An arginine in a loop of the target, large ribosomal subunit protein uL24 from Bifidobacterium longum, stood out in a site rich in basic side chains. Acidic and aromatic residues from the third and fourth helices of an 87-residue minibinder surrounded it. All structures and outcomes described here were predictions, with no experimental measurements behind them.

Target sequence: MAAKIKSGDLVKVIRGKDRGKEGTVKQVLSNDRLIVEGVQIVKKHVRATQQGQQAGIVSTEAPIHRSNVMVIDPETKQPTRVGITVKEEARDGKVKTVRVRVAKKSGKELA

Starting binder sequence: SLDEEMLRLTNEMVNAAIAGTLTDEQVNKVLDALEKVKGESKMDYFDDHYDIVMERKGISPKEQEEIFDIIFAPINKVMDEREAAAQ

The predicted pose of the binder on its target:
């Protein structure tokens, strides 16, 4: 089964306190979790433990469950389901099958 | 098998959504089956089985997305309830 959400995808938060925010997927984690740029920002206190480090508050993205996001369709600019389609590519007398992600709303291919 | 169970439960959920009779119990059955999924994304697994059900029913791509929007709200509701109960 091919992955439907990848690092680099633009997504919209559709559920929870960050609903309505858009951001780029920085990382895909296990258990249906993602790191999304600018989403689920938490503050952490860090201690000065070595020379050159300052104690302070650092903001970072906490994981968000992928059920809370949808990929943004690049054509319609709206949240969309992602499908997998198969393309045949003829090369040097051979036919190869290539799996391509598509935005279900527009039918447009995703990277 | 889990694949057969998922297709059956998803088919029942879709039928109920079309008829306007979808219940939280039916949603919970689908979510319970998804918890059995190992080594892959549970949401991708659901999406794949939804697509199989839609293909078997011969439902147009436009209608598939409309029906998905109908079932997604109850799914989110039940997921929110499960998260609240786990806290």
């Amino acid at each position: 089964m091919a992955a439907k959400i990848k690092s680099g995808d633009l997504v919209k938060v559709i559920r929870g306190k960050d609903r309505g925010k858009e951001g780029t997927v920085k990382q895909v984690l296990s258990n249906d979790r993602l790191i999304v740029e600018g989403v689920q920002i938490v503050k952490k206190h860090v201690r000065a433990t070595q020379q050159g480090q300052q104690a302070g508050i650092v903001s970072t993205e906490a994981p968000i469950h992928r059920s809370n996001v949808m990929v943004i369709d690049p054509e319609t600019k709206q949240p969309t389901r992602v499908g997998i389609t198969v393309k045949e590519e003829a090369r040097d007398g051979k036919v190869k099958t290539v799996r391509v992600r598509v935005a279900k709303k527009s039918g447009k291919e995703l990277a | 098998s889990l694949d057969e169970e998922m297709l059956r439960l998803t088919n029942e959920m879709v039928n109920a959504a079309i008829a306007g009779t979808l219940t939280d119990e039916q949603v919970n059955k689908v979510l319970d089956a998804l918890e059995k999924v190992k080594g892959e994304s549970k949401m991708d697994y659901f999406d794949d089985h939804y697509d199989i059900v839609m293909e078997r029913k011969g439902i147009s791509p436009k209608e598939q997305e409309e029906i998905f929007d109908i079932i997604f709200a109850p799914i989110n509701k039940v997921m929110d309830e499960r998260e609240a109960a786990a806290q």

Each variant was made from, and compared with, the best design so far, called the baseline. Substitutions were carried forward only when the variant ranked higher.

## Glu65Val

Binder Glu65, on helix 4, formed a salt bridge with that arginine, target Arg81, and rested against target Lys104. With Glu65Val in place, the binder was predicted to bind worse. It could no longer be placed reliably on the target, plausibly because the short, uncharged valine could not replace the ion pair.

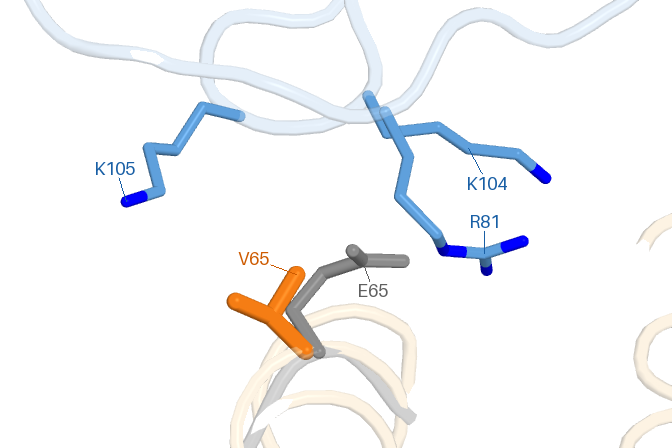
Glu65Val overlaid on the baseline pose, with the old side chain gray, the new one orange, and target Arg81, Lys104 and Lys105 blue. Dashes in these pictures mark polar contacts in a single prediction; only those that persist from model to model count as bonds in the text.

## Asn76Gln

Asn76Gln lengthened a helix 4 amide that lay against target Arg15. The variant was expected to bind as before. Glutamine made a hydrogen bond to the backbone of target Ile14, apparently an even exchange for the earlier packing.

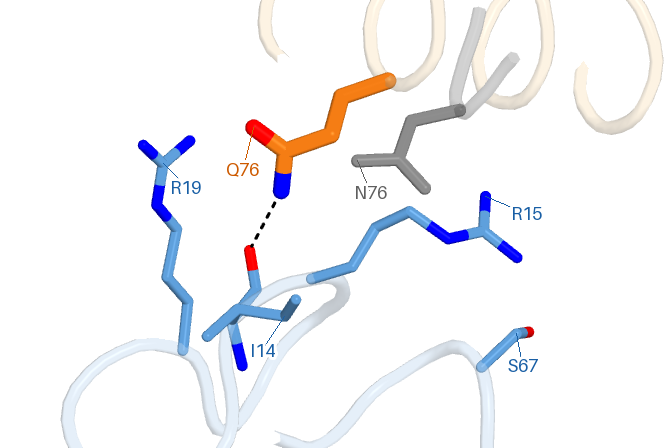
Asn76Gln with target Ile14, Arg15, Arg19 and Ser67.

## Met79Gln

Met79Gln put a polar group on helix 4 where methionine had only grazed target Arg15, His65 and Ser67. As modeled, it appeared to leave binding unaffected. Glutamine packed against target Arg15 and hydrogen-bonded to it, but that bond may have done little more than replace bonds to water.

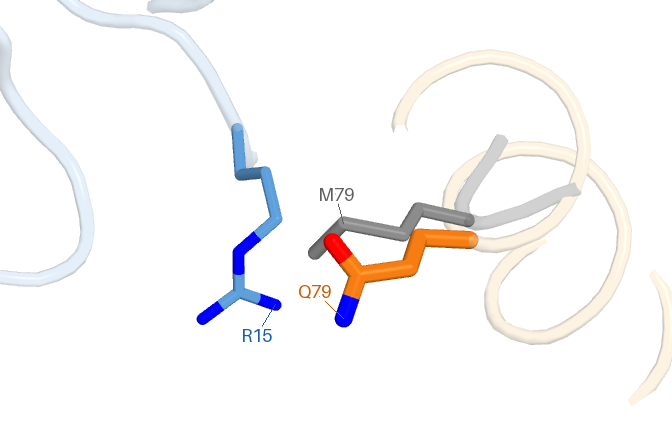
Met79Gln beside target Arg15, with the old binder overlaid on the new pose.

## Met43Lys, Tyr50Gly and Phe68Asp

Met43Lys replaced a helix 3 residue lying against target Arg66 and Ser67, while Tyr50Gly and Phe68Asp removed rings that met target Arg81 from helices 3 and 4. Together they amounted to a predicted downgrade in binding, and no dependable complex emerged. Lost packing around the arginine, a helix loosened by glycine, or added positive charge near a basic surface could each have contributed.

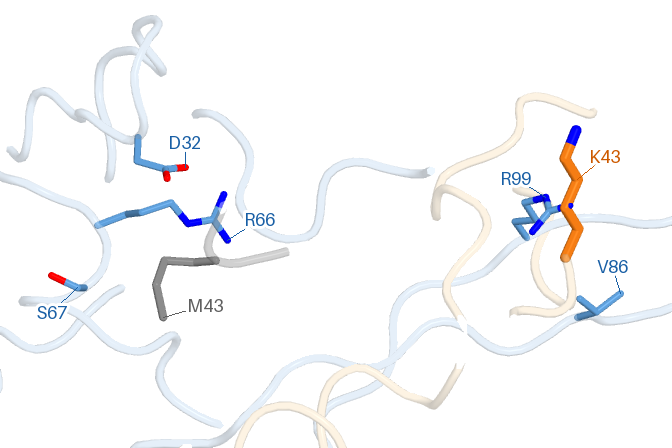
Met43Lys overlaid on the baseline pose, near target Asp32, Arg66 and Ser67.

## Asp47Leu

Asp47Leu exchanged a helix 3 carboxylate, paired with target Arg81, for a hydrocarbon of similar shape. Computationally, the variant bound less favorably than the baseline. Its position on the target became uncertain, suggesting that the arginine needed a charged partner here and that filling the space was insufficient.

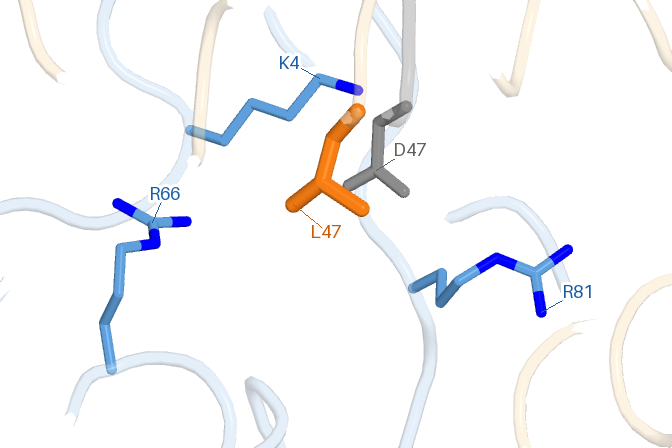
Asp47Leu with target Lys4, Arg66 and Arg81.

## Tyr45Phe

Tyr45Phe removed the hydroxyl from a helix 3 residue that had no persistent contact with the target. Predicted binding was flat. Phenylalanine likewise stayed out of the interface, so the hydroxyl probably had little part in recognition.

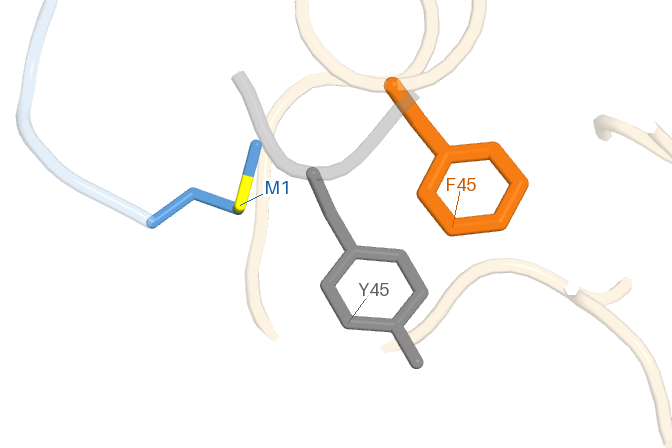
Tyr45Phe with target Met1.

## Asp51Trp

Binder Asp51, on helix 3, formed salt bridges with target Arg81 and Lys104. With Asp51Trp in place, the binder was expected to bind worse. No trustworthy arrangement of the partners was found. The indole offered no negative charge, and its bulk may also have crowded the basic side chains.

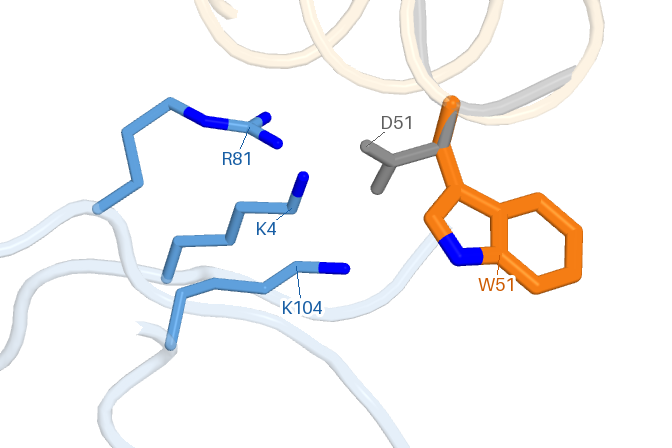
Asp51Trp overlaid on the baseline pose, with target Lys4, Arg81 and Lys104.

## Asp47Glu, Asp48Lys and Asp51Glu

On helix 3, Asp47Glu and Asp51Glu lengthened acids paired with target Arg81, the latter also with Lys104, while Asp48Lys reversed a charge paired with target Lys4. The variant was predicted to bind more readily and became the baseline.

Both glutamates kept their salt bridges, whereas binder Lys48 found no lasting partner. The binder shifted, bringing its Glu65 against target Lys105 and allowing hydrogen bonds from its Asn76 to target Arg15 and from its Asp80 to the backbone of target Gly16. Binder Met43 and Tyr50 eased away from target Ser67 and Arg81, respectively. Closer engagement of helix 4 may explain the gain, although no single substitution could be credited.

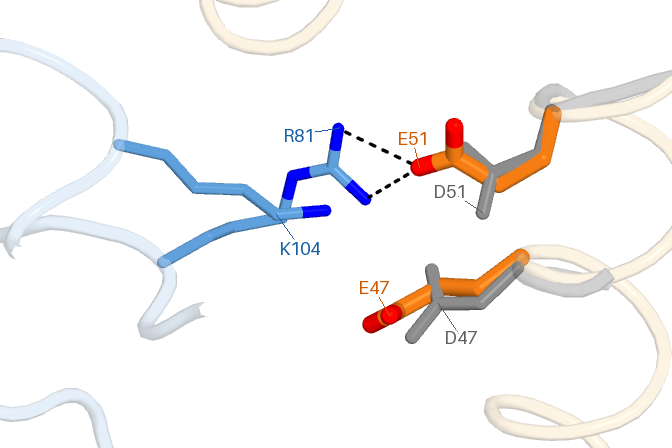
Asp47Glu and Asp51Glu with target Arg81 and Lys104, the old binder overlaid on the new pose.

## Tyr50Phe

Tyr50Phe took the hydroxyl from a helix 3 ring that now only brushed target Arg81. Modeled binding appeared essentially unchanged. Phenylalanine settled against the arginine while binder Glu65 lost its contact with target Lys105, and these small changes may have canceled.

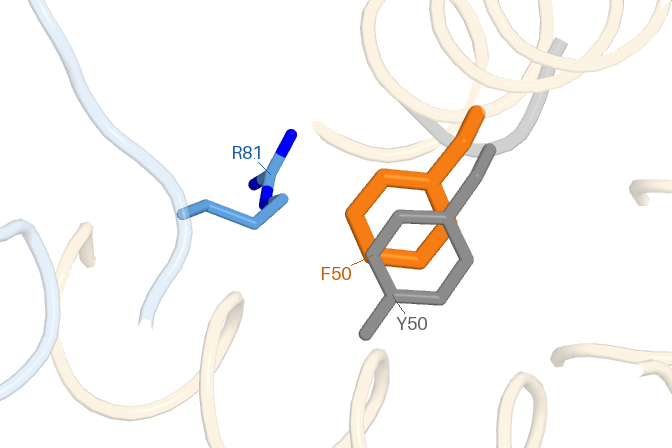
Tyr50Phe beside target Arg81.

## Asp80Glu

Asp80Glu extended a helix 4 acid that lay against target Arg15, hydrogen-bonded to the Gly16 backbone and paired with Arg19. In the prediction, this was a neutral substitution for binding. The Arg19 bridge disappeared, as did the contact of binder Glu65 with target Lys105. The retained Arg15 and Gly16 contacts, with a new hydrogen bond from binder Asn76 to the target's Ile14 backbone, apparently sufficed.

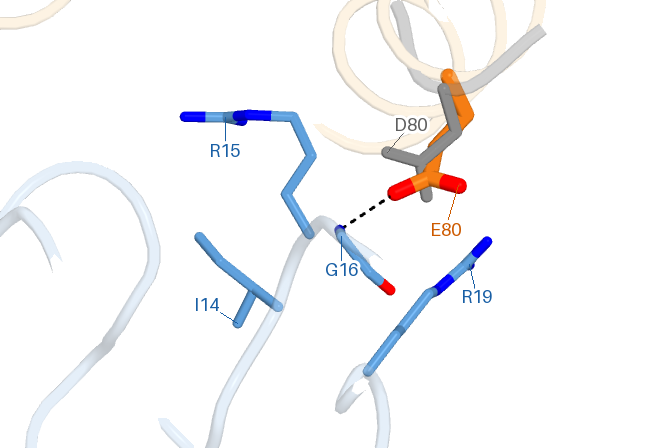
Asp80Glu with target Ile14, Arg15, Gly16 and Arg19.

## Asp44Glu, Glu65Gln and Asn76Trp

Asp44Glu lengthened the helix 3 partner of target Arg66, Glu65Gln neutralized a partner of target Arg81, and Asn76Trp replaced the amide bonded to target Arg15. Computed binding was far less favorable than for the baseline, and the binder had no well-defined placement. Losing the charge at position 65 fitted the result for Glu65Val, but altered reach at 44 or bulk at 76 could also have mattered.

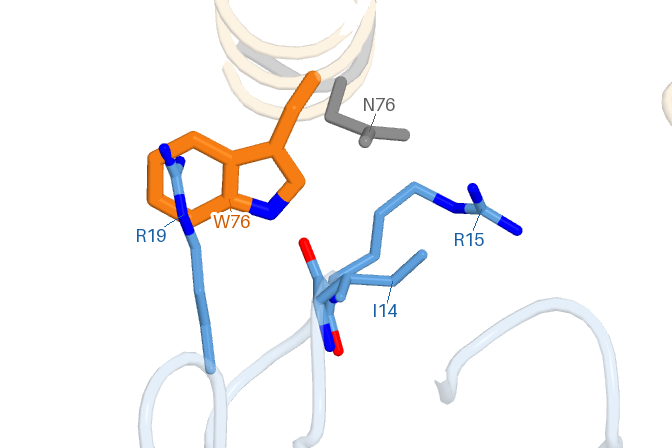
Asn76Trp overlaid on the baseline pose, with target Ile14, Arg15 and Arg19.

## Asp44Arg

Asp44Arg reversed the charge of the helix 3 residue bridged to target Arg66. Predicted binding was sharply down. No reliable complex was obtained, probably because an attractive pair had given way to repulsion between arginines.

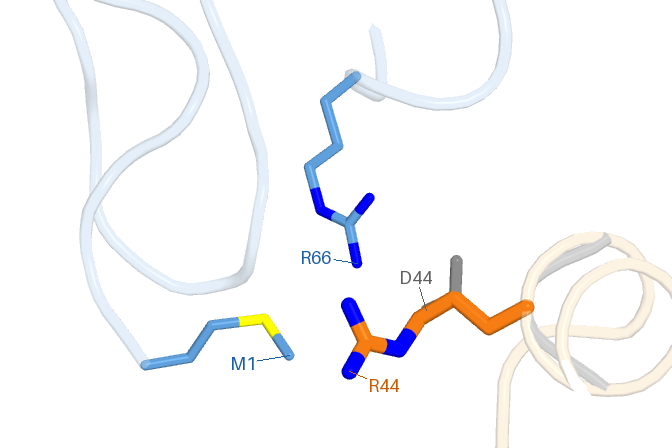
Asp44Arg overlaid on the baseline pose, with target Met1 and Arg66.

## Asp69Asn

Binder Asp69, on helix 4, formed a salt bridge with target Lys105. With Asp69Asn in place, the binder was predicted to bind far worse, and its orientation became uncertain. Because asparagine nearly matches aspartate in size and shape, the result pointed to the charge as the important feature.

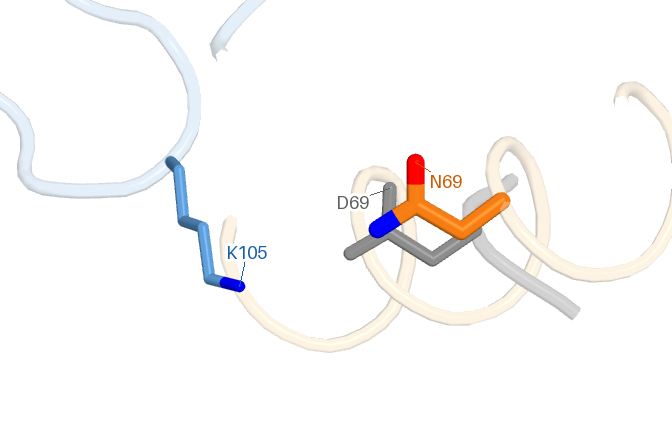
Asp69Asn beside target Lys105.

## Glu51Asp, Asp69Ala and Phe72Ile

Glu51Asp shortened the acid bridging target Arg81 and Lys104, and Asp69Ala removed the partner of target Lys105. Phe72Ile replaced a helix 4 ring seated on target Ile14 and Met70. The variant was expected to bind less readily, and its contacts could not be assigned with confidence. The missing charge at 69 was a likely contributor, given Asp69Asn, though isoleucine might also have covered the nonpolar patch less well.

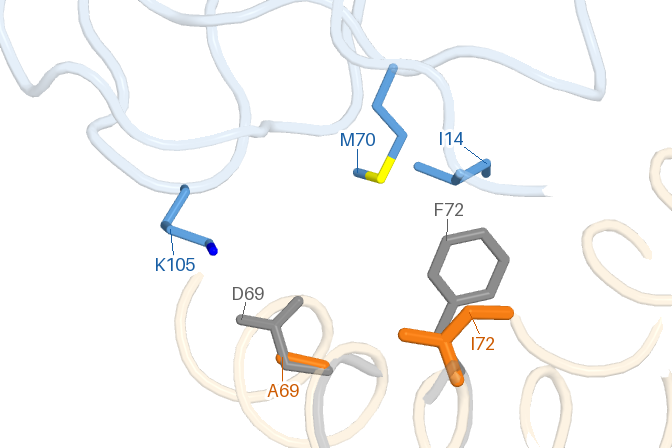
Phe72Ile and Asp69Ala overlaid on the baseline pose, with target Ile14, Met70 and Lys105.

## Glu51Asp

Glu51Asp alone restored the starting residue at the helix 3 position paired with target Arg81 and Lys104. As modeled, it appeared to enhance binding greatly, and the variant became the baseline. Aspartate kept the bridge to Arg81 and lost that to Lys104, so the contacts did not explain the gain. A shorter side chain may have been less costly to immobilize. The result also suggested that the preceding variant had suffered from its substitutions at 69, 72 or both.

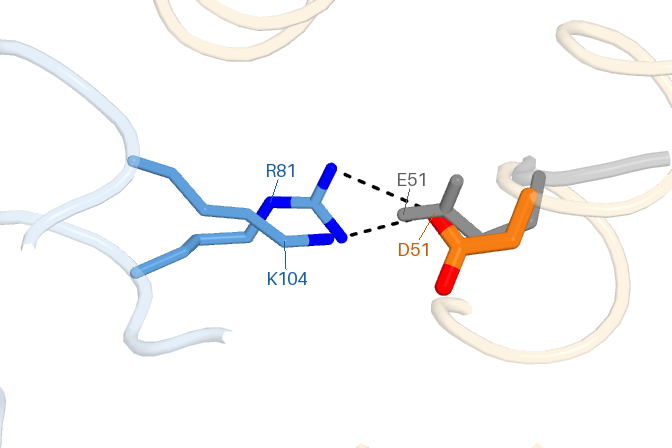
Glu51Asp with target Arg81 and Lys104.

## Met43Glu

Met43Glu introduced an acid on helix 3 where methionine lightly touched target Arg15 and Ser67. It represented a predicted downgrade in binding, although glutamate packed against Ser67. With no salt bridge formed, partly shielding the carboxylate from water may have carried an uncompensated cost.

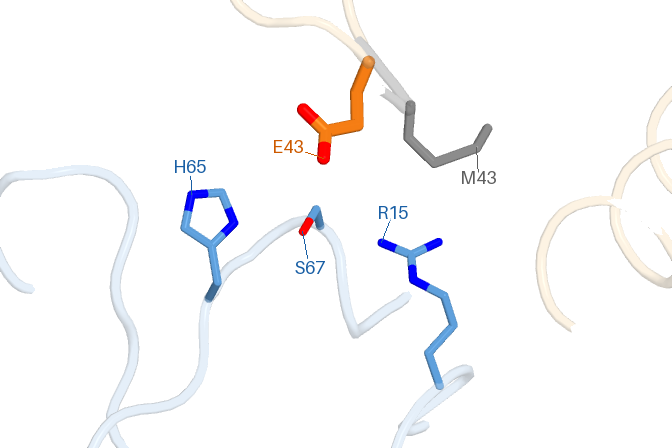
Met43Glu with target Arg15, His65 and Ser67.

## Asn76Leu

Asn76Leu replaced the helix 4 amide that now hydrogen-bonded to target Arg15 and the Ile14 backbone. Computationally, binding compared unfavorably with the baseline. Leucine lay against both residues but could hydrogen-bond to neither, and binder Asp80 lost its bond to target Gly16. Together with the tolerance of glutamine, this suggested that the loop preferred a polar partner.

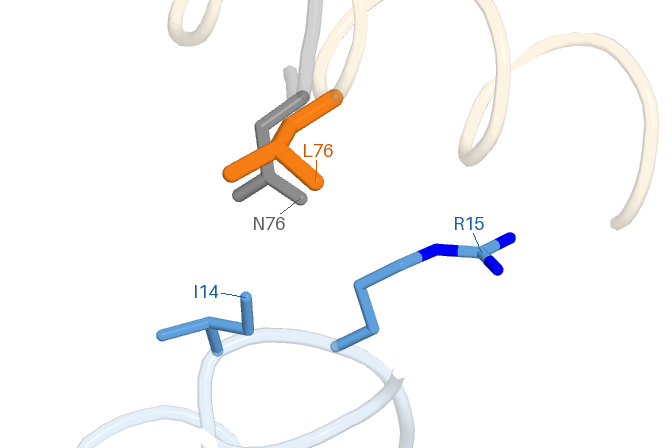
Asn76Leu with target Ile14 and Arg15.

## Glu83Arg

Glu83Arg reversed a charge near the end of helix 4 that had formed a salt bridge with target Arg15. Predicted binding was up, and the substitution was kept. The new arginine sat close to the like charge of Arg15, while binder Met43 regained its packing against target Ser67. These contacts did not readily explain the improvement, although a subtle adjustment in fit may have outweighed the repulsion.

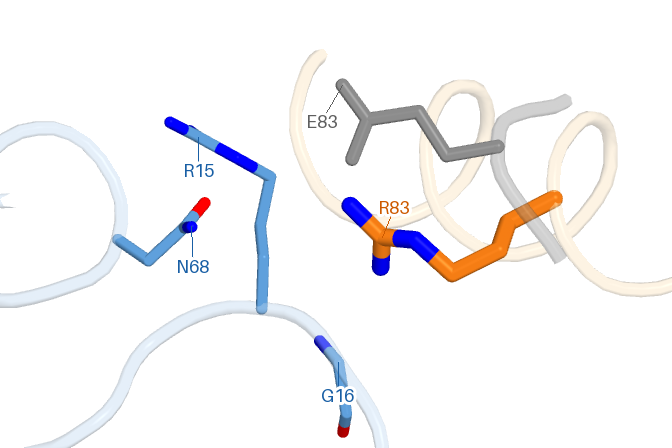
Glu83Arg with target Arg15, Gly16 and Asn68.

## The resulting design and the site's preferences

The highest-ranked design carried Asp47Glu, Asp48Lys and Glu83Arg and was predicted to bind far better than the starting binder.

Final binder sequence: SLDEEMLRLTNEMVNAAIAGTLTDEQVNKVLDALEKVKGESKMDYFEKHYDIVMERKGISPKEQEEIFDIIFAPINKVMDERRAAAQ

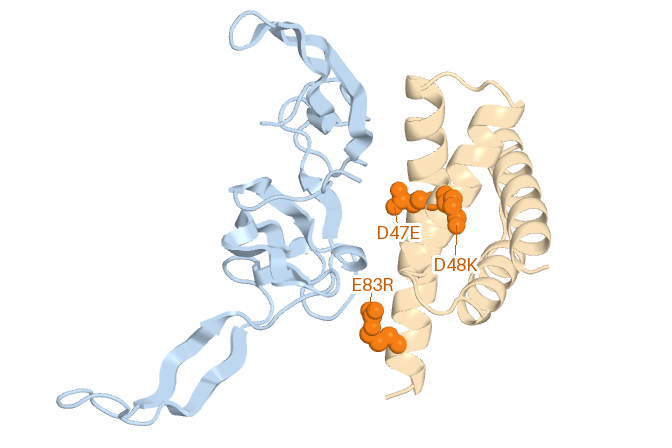
The final complex, with the target pale blue, the binder pale orange, and side chains that differ from the start as orange spheres.

The predictions favored a binder that met the target's basic residues with well-placed carboxylates. Binder Glu47, Asp51 and Glu65 surrounded target Arg81, with aspartate clearly preferred to glutamate at 51. Binder Asp44 paired with target Arg66, and binder Asp69 with target Lys105. Aromatic rings at binder positions 50 and 68 flanked Arg81, and binder Phe72 covered target Ile14 and Met70, although these rings were removed only alongside other substitutions. At the target loop around Arg15, the predictions favored an amide at binder position 76 and accepted either acid at 80.

The changes they disfavored were hydrophobic replacements for the acids around target Arg81, charge reversal at binder position 44, neutralization at 69 and leucine at 76. Negative charge was not useful everywhere, since methionine outranked glutamate at 43 and arginine outranked it at 83. Even on this basic surface, the predicted value of an acid depended on its position and reach.